Target, a DUF4332 domain-containing protein from Cyanophyceae: MIRMRSTDSASSGNWAIAKLPGLKAADCDRLQGCGIKTTYQLLNQTRKPQGAEDLAAKLKISSHYVKKWAVLADLARIPGVGYQYCGLVLHCGVVSPQQLGQTQIQRFYPQLMRLCVSATRQTTVCPSRGDVVSWIQAAQCVKPLN

Starting design, a 70-residue minibinder: MTFEELLEKNKKKIKKSENPLDYLLKIKQKRFLKLSETEKFKKKSPEERFEILDELFNIAMEFYEKLQKQ

In silico complex, binder last:
């Protein structure tokens, strides 16, 4: 997520679950209590048939929260996107690496920058056009874990 | 008008679209961008702005799930 500016290097596409943007502390604790401490562990659970629904029932929350976290975790696998930008990508209406890989930079980049500037008030934390081209290319090579 | 009311007003258009989820999320984005032009919103921190954006997404997804059940 872009409001969580970071000097961390993105290395593996597998992040601590606490890094997911918008994940409240209580929900983070509940996930960790269920043995879900990384974004890959979340994806492994949610890729199963009914996996997101089963997890949501265990956590006693609506399944759309779990599905949102899973989409964020999936997007965060994309090199260059990571936990820093997966929220921005999601809020542009992109819900999978496959969808991102099929986007047209001419439509997507202006939309993304408008949203990023509106959300952060800081153009310096927003990705360059070249960064986003790289994301789209990288997304084309990412295989779904499900 | 609340975001929930805006979604309900657009219910038929969402259901008729080729991609209802995509259409719904575009309405959400437009709503956020309109909110971002207000003076009250301009005073909010980036964290508060993200919470608003995230809440709009949660509302949209709950609405979408209800549409899937009809």

The site on this target poses a mixed chemical problem. Nonpolar surface from Leu90, Leu115 and Ala119 lies among basic side chains, Lys67, Lys68, Arg114 and Arg121, with His64 and His91 adding polar rings. Pro21, Gly22, Gly87 and Gly93 offer little side chain to grip. A binder must therefore cover greasy patches without burying charge badly. The starting design met the site with two helices, helix 2 (with Leu25, Lys28, Phe32 and Leu33) and helix 4 (from Arg49 to Glu65). Every structure and every outcome described here was calculated, and none was measured at the bench. Each mutant was compared with the parent sequence, meaning the best design up to that point.

## Trial 1: R49I/E51A/L53Y/D54S

All four mutations fell in the binder's helix 4. Arg49 had hydrogen-bonded to the backbone of the target's Ser118 and packed against Ala119 and Arg121, despite sharing Arg121's charge. Leu53 had covered His91 and Leu115, Asp54 had formed a salt bridge with Lys68, and Glu51 had no steady contact. The mutant came out far behind in the prediction, and the parent sequence stayed in place. The modelled complex was too uncertain for new contacts to be read, so the loss cannot be assigned to any one mutation.

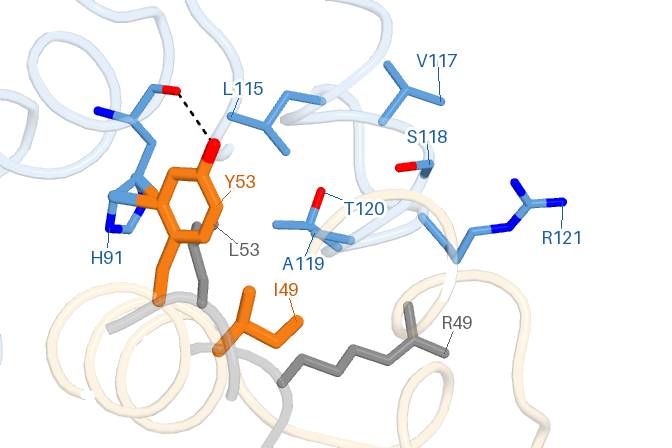
R49I and L53Y near the target's His91, Leu115, Ser118 and Arg121, with old side chains gray, new ones orange and target residues blue. Only one of the repeated predictions is pictured each time, with dashes for its possible hydrogen bonds; the text goes by what most predictions agree on, which may be fewer bonds.

## Trial 2: L33D/S36Q/F50L/M61Y

In helix 2, Leu33 had packed on the target's Arg114 and Leu115, while Ser36 only grazed Ser118. In helix 4, Phe50 had rested on Pro21 and Gly22, and Met61 on His64. This mutant, too, came out far behind in the prediction, leaving the parent sequence unchanged. Gln36 gained a hydrogen bond to Ser118, but Asp33 held no steady contact, Leu50 moved to Ala119 and Tyr61 to Lys67. The binder's Gln29 and Phe32 also lost contacts with Gln111 and Leu115. A charged Asp33 probably suited nonpolar Leu115 poorly, though its share of the loss is unknown.

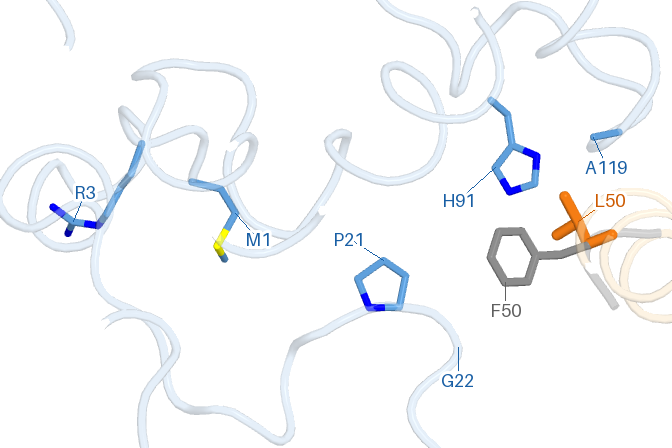
F50L near the target's Pro21, Gly22, His91 and Ala119.

## Trial 3: K44L

Lys44 sat in a binder loop and came only marginally near the target's Arg121. Replacing it with leucine left the mutant level with the parent sequence in the prediction, and the mutation was not carried forward. The backbone of Leu44 now hydrogen-bonded to Arg121. Since the side chain took no part in that bond, its identity may matter little here.

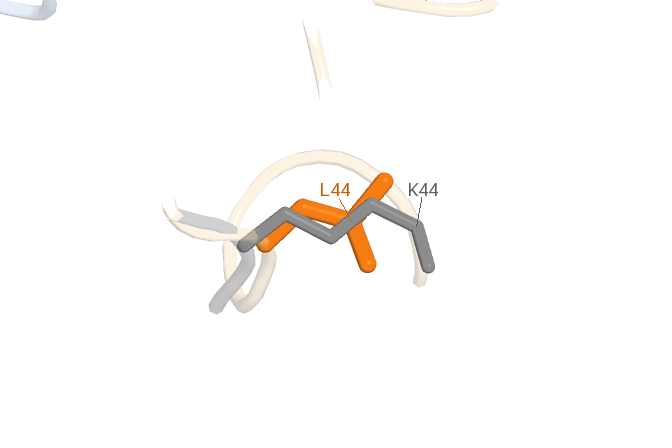
K44L in the binder loop, with no target residue close enough to be drawn.

## Trial 4: K44R

The same loop residue, Lys44, with its faint approach to the target's Arg121, was next changed to arginine. Again the prediction separated mutant and parent sequence by nothing meaningful, and the parent was kept. Arg44 made the same backbone hydrogen bond to Arg121 that Leu44 had made. That a greasy and a charged side chain fared alike supports the view that this position is tolerant.

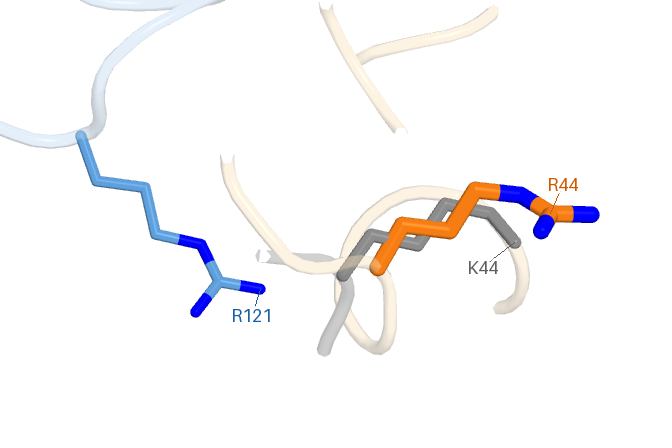
K44R near the target's Arg121.

## Trial 5: L25M/L33F/P46V/E65W

Leu25 had packed on the target's Gly93, and Leu33 on Arg114 and Leu115. Pro46, at helix 4, made slight contact with Ala119 and Thr120. Glu65, further along that helix, had hydrogen-bonded to Ser63 and to the backbone of His64, and packed on His64. The mutant came out behind in the prediction, so the parent sequence stood. Met25 kept Gly93, Phe33 extended its packing to Ser118, and Val46 settled on Thr120. Trp65 moved to Lys67, however, without Glu65's hydrogen bonds, and Asn58 lost Tyr65. With gains and losses mixed, the contacts do not show which mutation was costly.

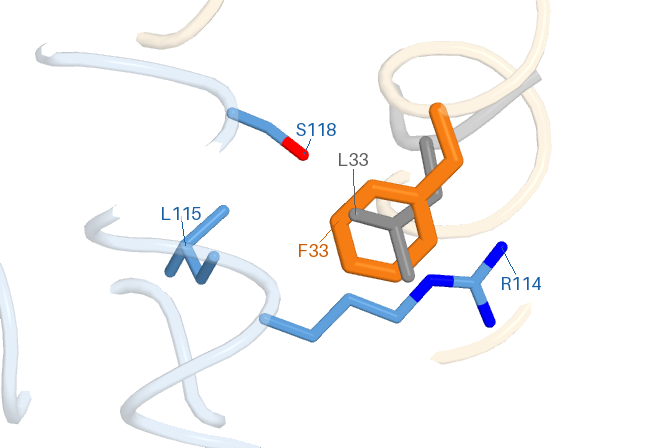
L33F near the target's Arg114, Leu115 and Ser118.

## Trial 6: M61Q

Met61, in helix 4, had packed on the target's His64. Glutamine there brought the mutant out behind in the prediction, and methionine remained in the parent sequence. Gln61 still packed on His64, but the neighboring Asn58 lost its packing on Tyr65. A likely reason is that the polar amide covered this surface less favorably than methionine's nonpolar chain.

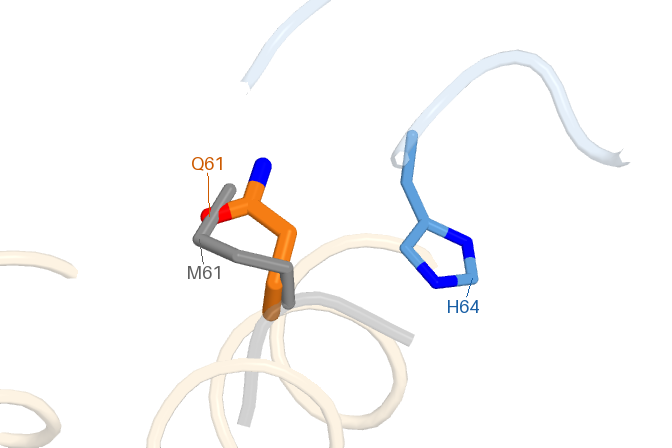
M61Q near the target's His64.

## Trial 7: F50Y

Phe50 had packed on the target's Pro21 and Gly22. The mutation to tyrosine added one hydroxyl to the same ring. This mutant came out far ahead in the prediction and became the new parent sequence. Tyr50 packed on Pro21, Gly87 and His91. Around it, Asp54 gained a hydrogen bond to His91, and Gln29 exchanged its contacts with Gln111 for a hydrogen bond to the backbone of His91, while Lys28 lost its own bond to that backbone. Tyrosine probably suited the spot because it pairs a broad ring with a polar group, beside both Pro21 and His91.

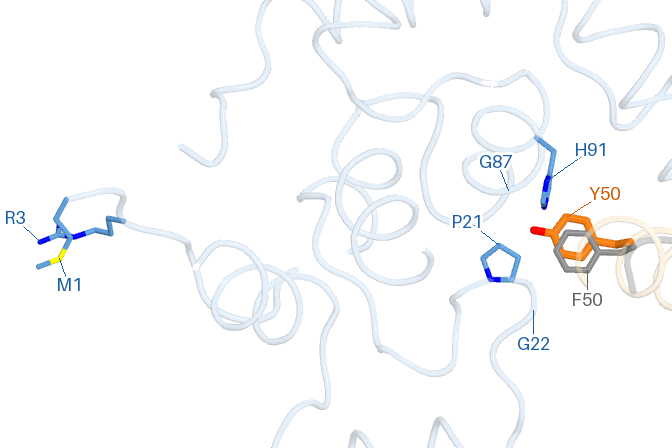
F50Y near the target's Pro21, Gly22, Gly87 and His91.

## Trial 8: L33K/Y50F/N58D/E65D

Leu33 had packed on the target's Arg114, and Tyr50 on Pro21, Gly87 and His91. Asn58 had packed on Tyr65 and hydrogen-bonded to Lys68, and Glu65 had packed on His64 and hydrogen-bonded to its backbone. The combined mutant fell far behind in the prediction, and the parent sequence was retained. Phe50 kept its packing and Asp58 gained a salt bridge with Lys68, but Asp65 scarcely reached His64 and Lys33 lost steady contact. Repulsion between Lys33 and Arg114, both positive, may have contributed.

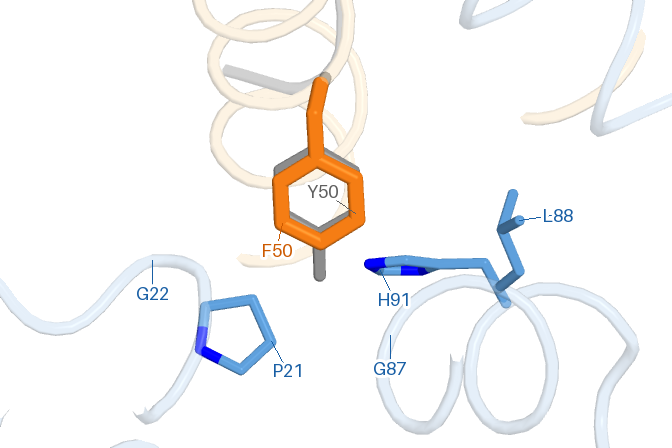
Y50F near the target's Pro21, Gly22, Gly87 and His91.

## Trial 9: K43E

Lys43, in the short helix 3, had no steady contact with the target. Reversing its charge with glutamate made no real difference in the prediction, and the parent sequence was left alone. Glu43 also found no steady contact, which probably explains the indifference.

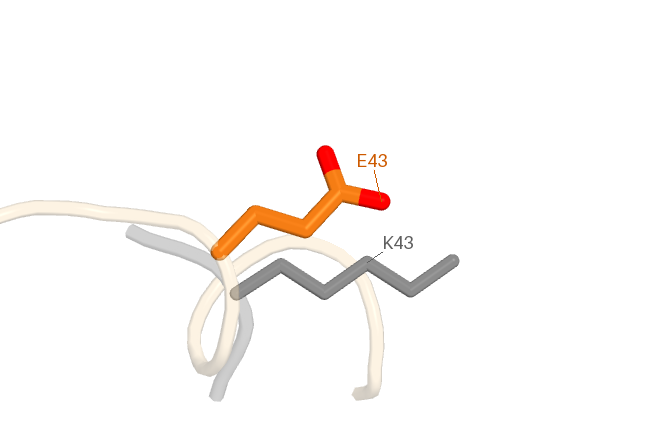
K43E in helix 3, with no target residue close enough to be drawn.

## Trial 10: Y50H

Tyr50, packed on the target's Pro21, Gly87 and His91, was replaced by histidine, a smaller ring that is also polar. The mutant came out behind in the prediction, and Tyr50 stayed in the parent sequence. His50 made only slight contact with Ala119 and Thr120. Leu25, Lys28 and Gln29 picked up contacts with Gly93, the backbone of His91 and Gln111, yet Met61 lost His64. Histidine was probably too small to replace tyrosine's coverage.

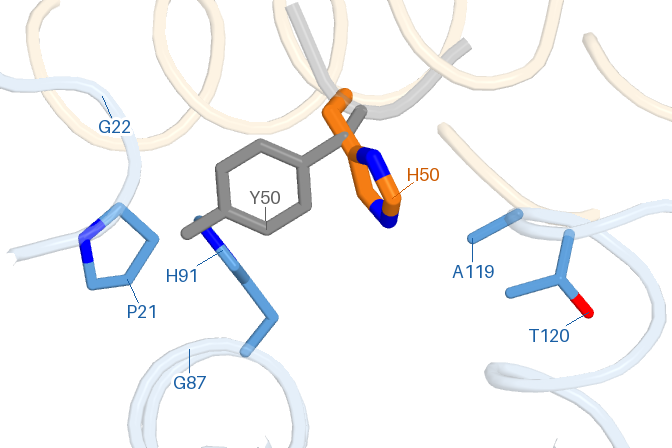
Y50H near the target's Pro21, Gly87, His91, Ala119 and Thr120.

## Trial 11: L21F

Leu21, near the start of helix 2, had no steady contact with the target. With phenylalanine in its place, the mutant came out ahead in the prediction and became the new parent sequence. Phe21 packed on Val95, while Lys28 regained a hydrogen bond to the backbone of His91 and Gln29 one to Gln111. The larger nonpolar ring probably reached a nonpolar neighbor that leucine had missed.

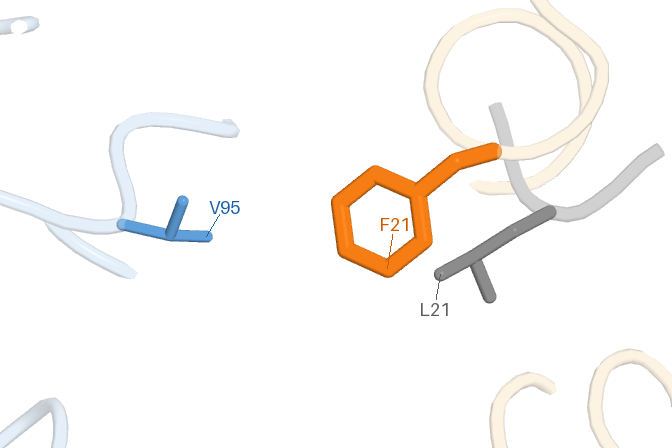
L21F near the target's Val95.

## Trial 12: Y50M

By now Tyr50 both packed on the target's Pro21, Gly87 and His91 and hydrogen-bonded to His91. Methionine, flexible and nonpolar, took its place. The mutant came out far behind in the prediction, and the parent sequence held. Met50 packed on Ala119 instead, and the hydrogen bonds from Gln29 and Asp54 to the His91 region disappeared, though Leu25 gained Gly93. Methionine offers neither an aromatic ring nor a hydroxyl, a likely reason for the loss.

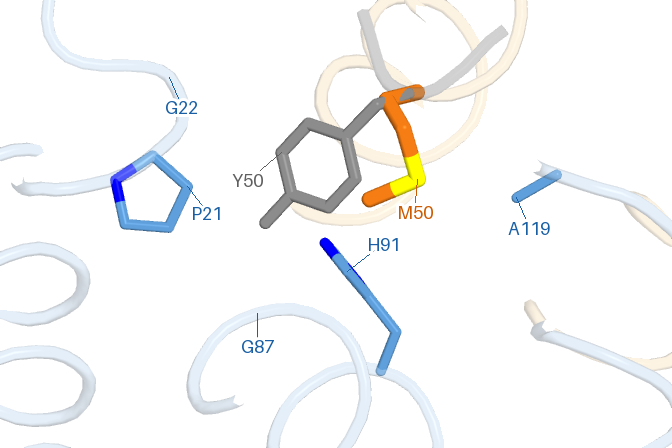
Y50M near the target's Pro21, Gly22, Gly87, His91 and Ala119.

## Trial 13: R49E

Arg49 hydrogen-bonded to the backbone of the target's Ser118 and packed on Ala119 and Arg121, with its positive charge close to Arg121's. Glutamate would turn that repulsion into attraction. Even so, the mutant came out far behind in the prediction, and Arg49 was kept in the parent sequence. Glu49 did form a salt bridge with Arg121 and kept the packing, but the bond to Ser118 was gone, as was Gln29's to the backbone of His91. Losing the Ser118 bond may have mattered, though the contacts do not fully account for so large a drop.

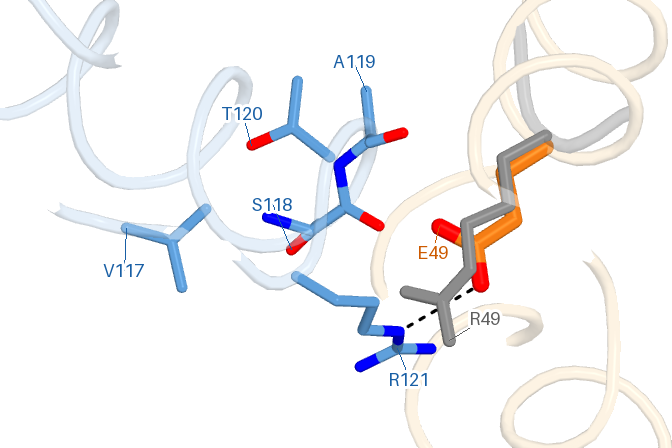
R49E near the target's Ser118, Ala119, Thr120 and Arg121.

## Trial 14: E65V

Glu65, toward the end of helix 4, packed on the target's His64 in this parent sequence. Valine in its place left the prediction essentially unchanged, and the mutation was not adopted. Val65 only brushed His64. The contact with glutamate was probably contributing little here.

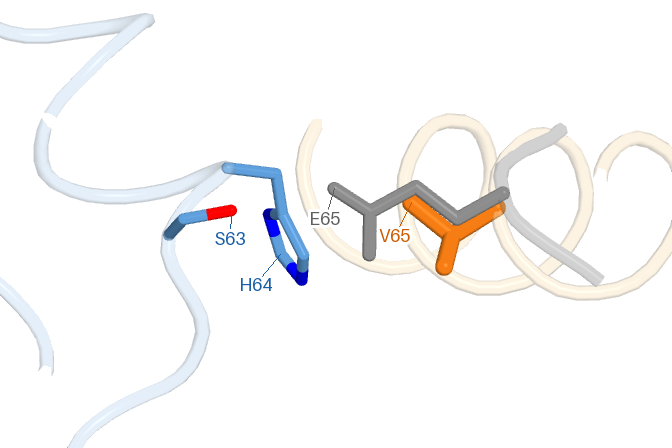
E65V near the target's Ser63 and His64.

## Trial 15: F32Y/L33M/K42E/D54F

Phe32 had packed on the target's Leu115, Ser118 and Ala119, and Leu33 on Arg114. Lys42 had hydrogen-bonded to Arg121 through its backbone. Asp54 had packed on Lys68 and His91, with a salt bridge to Lys68 and a hydrogen bond to His91. The mutant came out far behind in the prediction, so the parent sequence continued. No trustworthy placement emerged from the model, and new contacts cannot be described. Phe54 could not have kept the salt bridge to Lys68, but the other three changes may also have contributed.

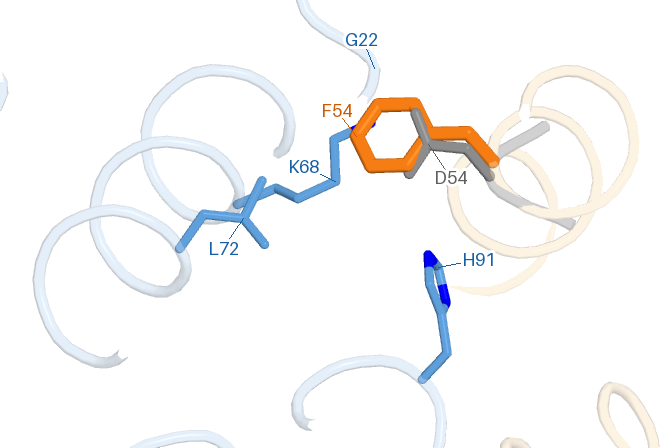
D54F laid onto the earlier design's pose, near the target's Gly22, Lys68, Leu72 and His91.

## Trial 16: L25I/R31E/L33Y/F57Y

Leu25 had barely met the target's Gly93, Arg31 had no steady contact, and Leu33 had packed on Arg114. Phe57 had covered Lys68, Leu90 and His91. The mutant came out ahead in the prediction and replaced the parent sequence. Ile25 packed on Gly93, and Tyr33 packed on Arg114, Leu115 and Ser118 and hydrogen-bonded to the backbone of Leu115. Tyr57 kept its predecessor's packing, Glu31 still touched nothing steadily, and Glu62 gained a hydrogen bond to His64 as Gln29 lost Gln111. Tyr33's ring and hydroxyl may have helped, but the four mutations were not separated.

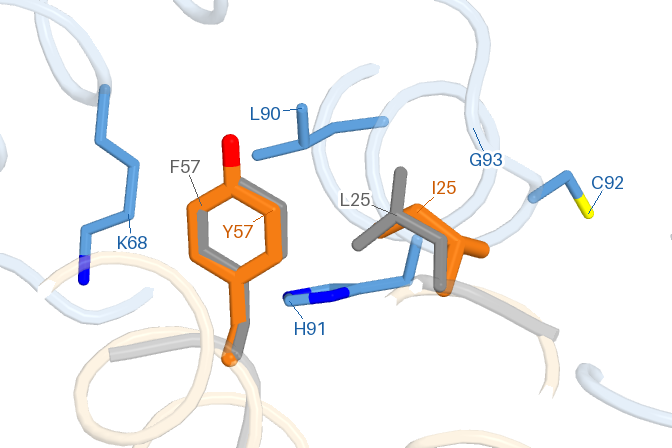
L25I and F57Y near the target's Lys68, Leu90, His91 and Gly93.

## What this target wants from a binder

The last mutant was the best design overall, and it came out far ahead of the starting design in the prediction.

Final design: MTFEELLEKNKKKIKKSENPFDYLIKIKQKEFYKLSETEKFKKKSPEERYEILDELYNIAMEFYEKLQKQ

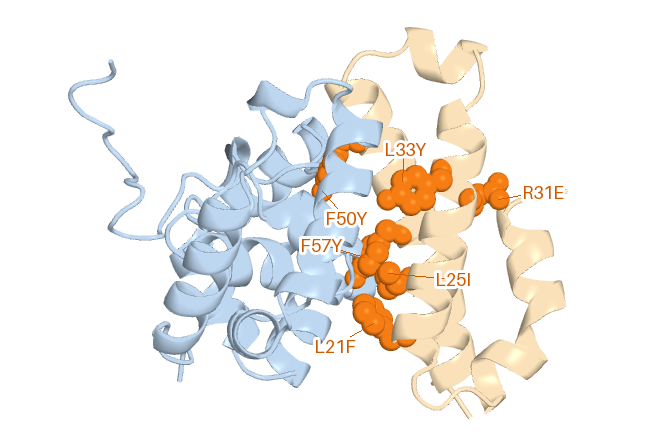
The whole final complex, with the target pale blue, the binder pale orange and the side chains that differ from the start shown as orange spheres.

The predictions favor tyrosine at binder position 50, where a ring and a hydroxyl meet the target's Pro21, Gly87 and His91. Phenylalanine, histidine and methionine each compared poorly with it in single changes. Position 49 favored arginine, bonded to the backbone of Ser118, and glutamate was costly despite its salt bridge with Arg121. Phenylalanine at 21 was favored for reaching Val95, and methionine at 61 was favored over glutamine beside His64.

Other lessons are less certain because mutations came together. Position 33 seems to want a side chain that covers Arg114 and Leu115. Tyrosine appeared there in a favored mutant, whereas aspartate and lysine lost contact. Phenylalanine also packed well there, but in a mutant that fell behind. Keeping Asp54 opposite Lys68 looks prudent, since both mutants lacking it fell far behind, though each carried other changes. Isoleucine at 25 and tyrosine at 57 were compatible with a gain, not proven causes of it.

Positions 43 and 44 tolerated the changes tried, as did 65 when valine replaced glutamate. The predictions therefore favor spending effort on the ring at 50 and the contacts around it, and avoiding the loss of Arg49's bond or the placing of charge at position 33.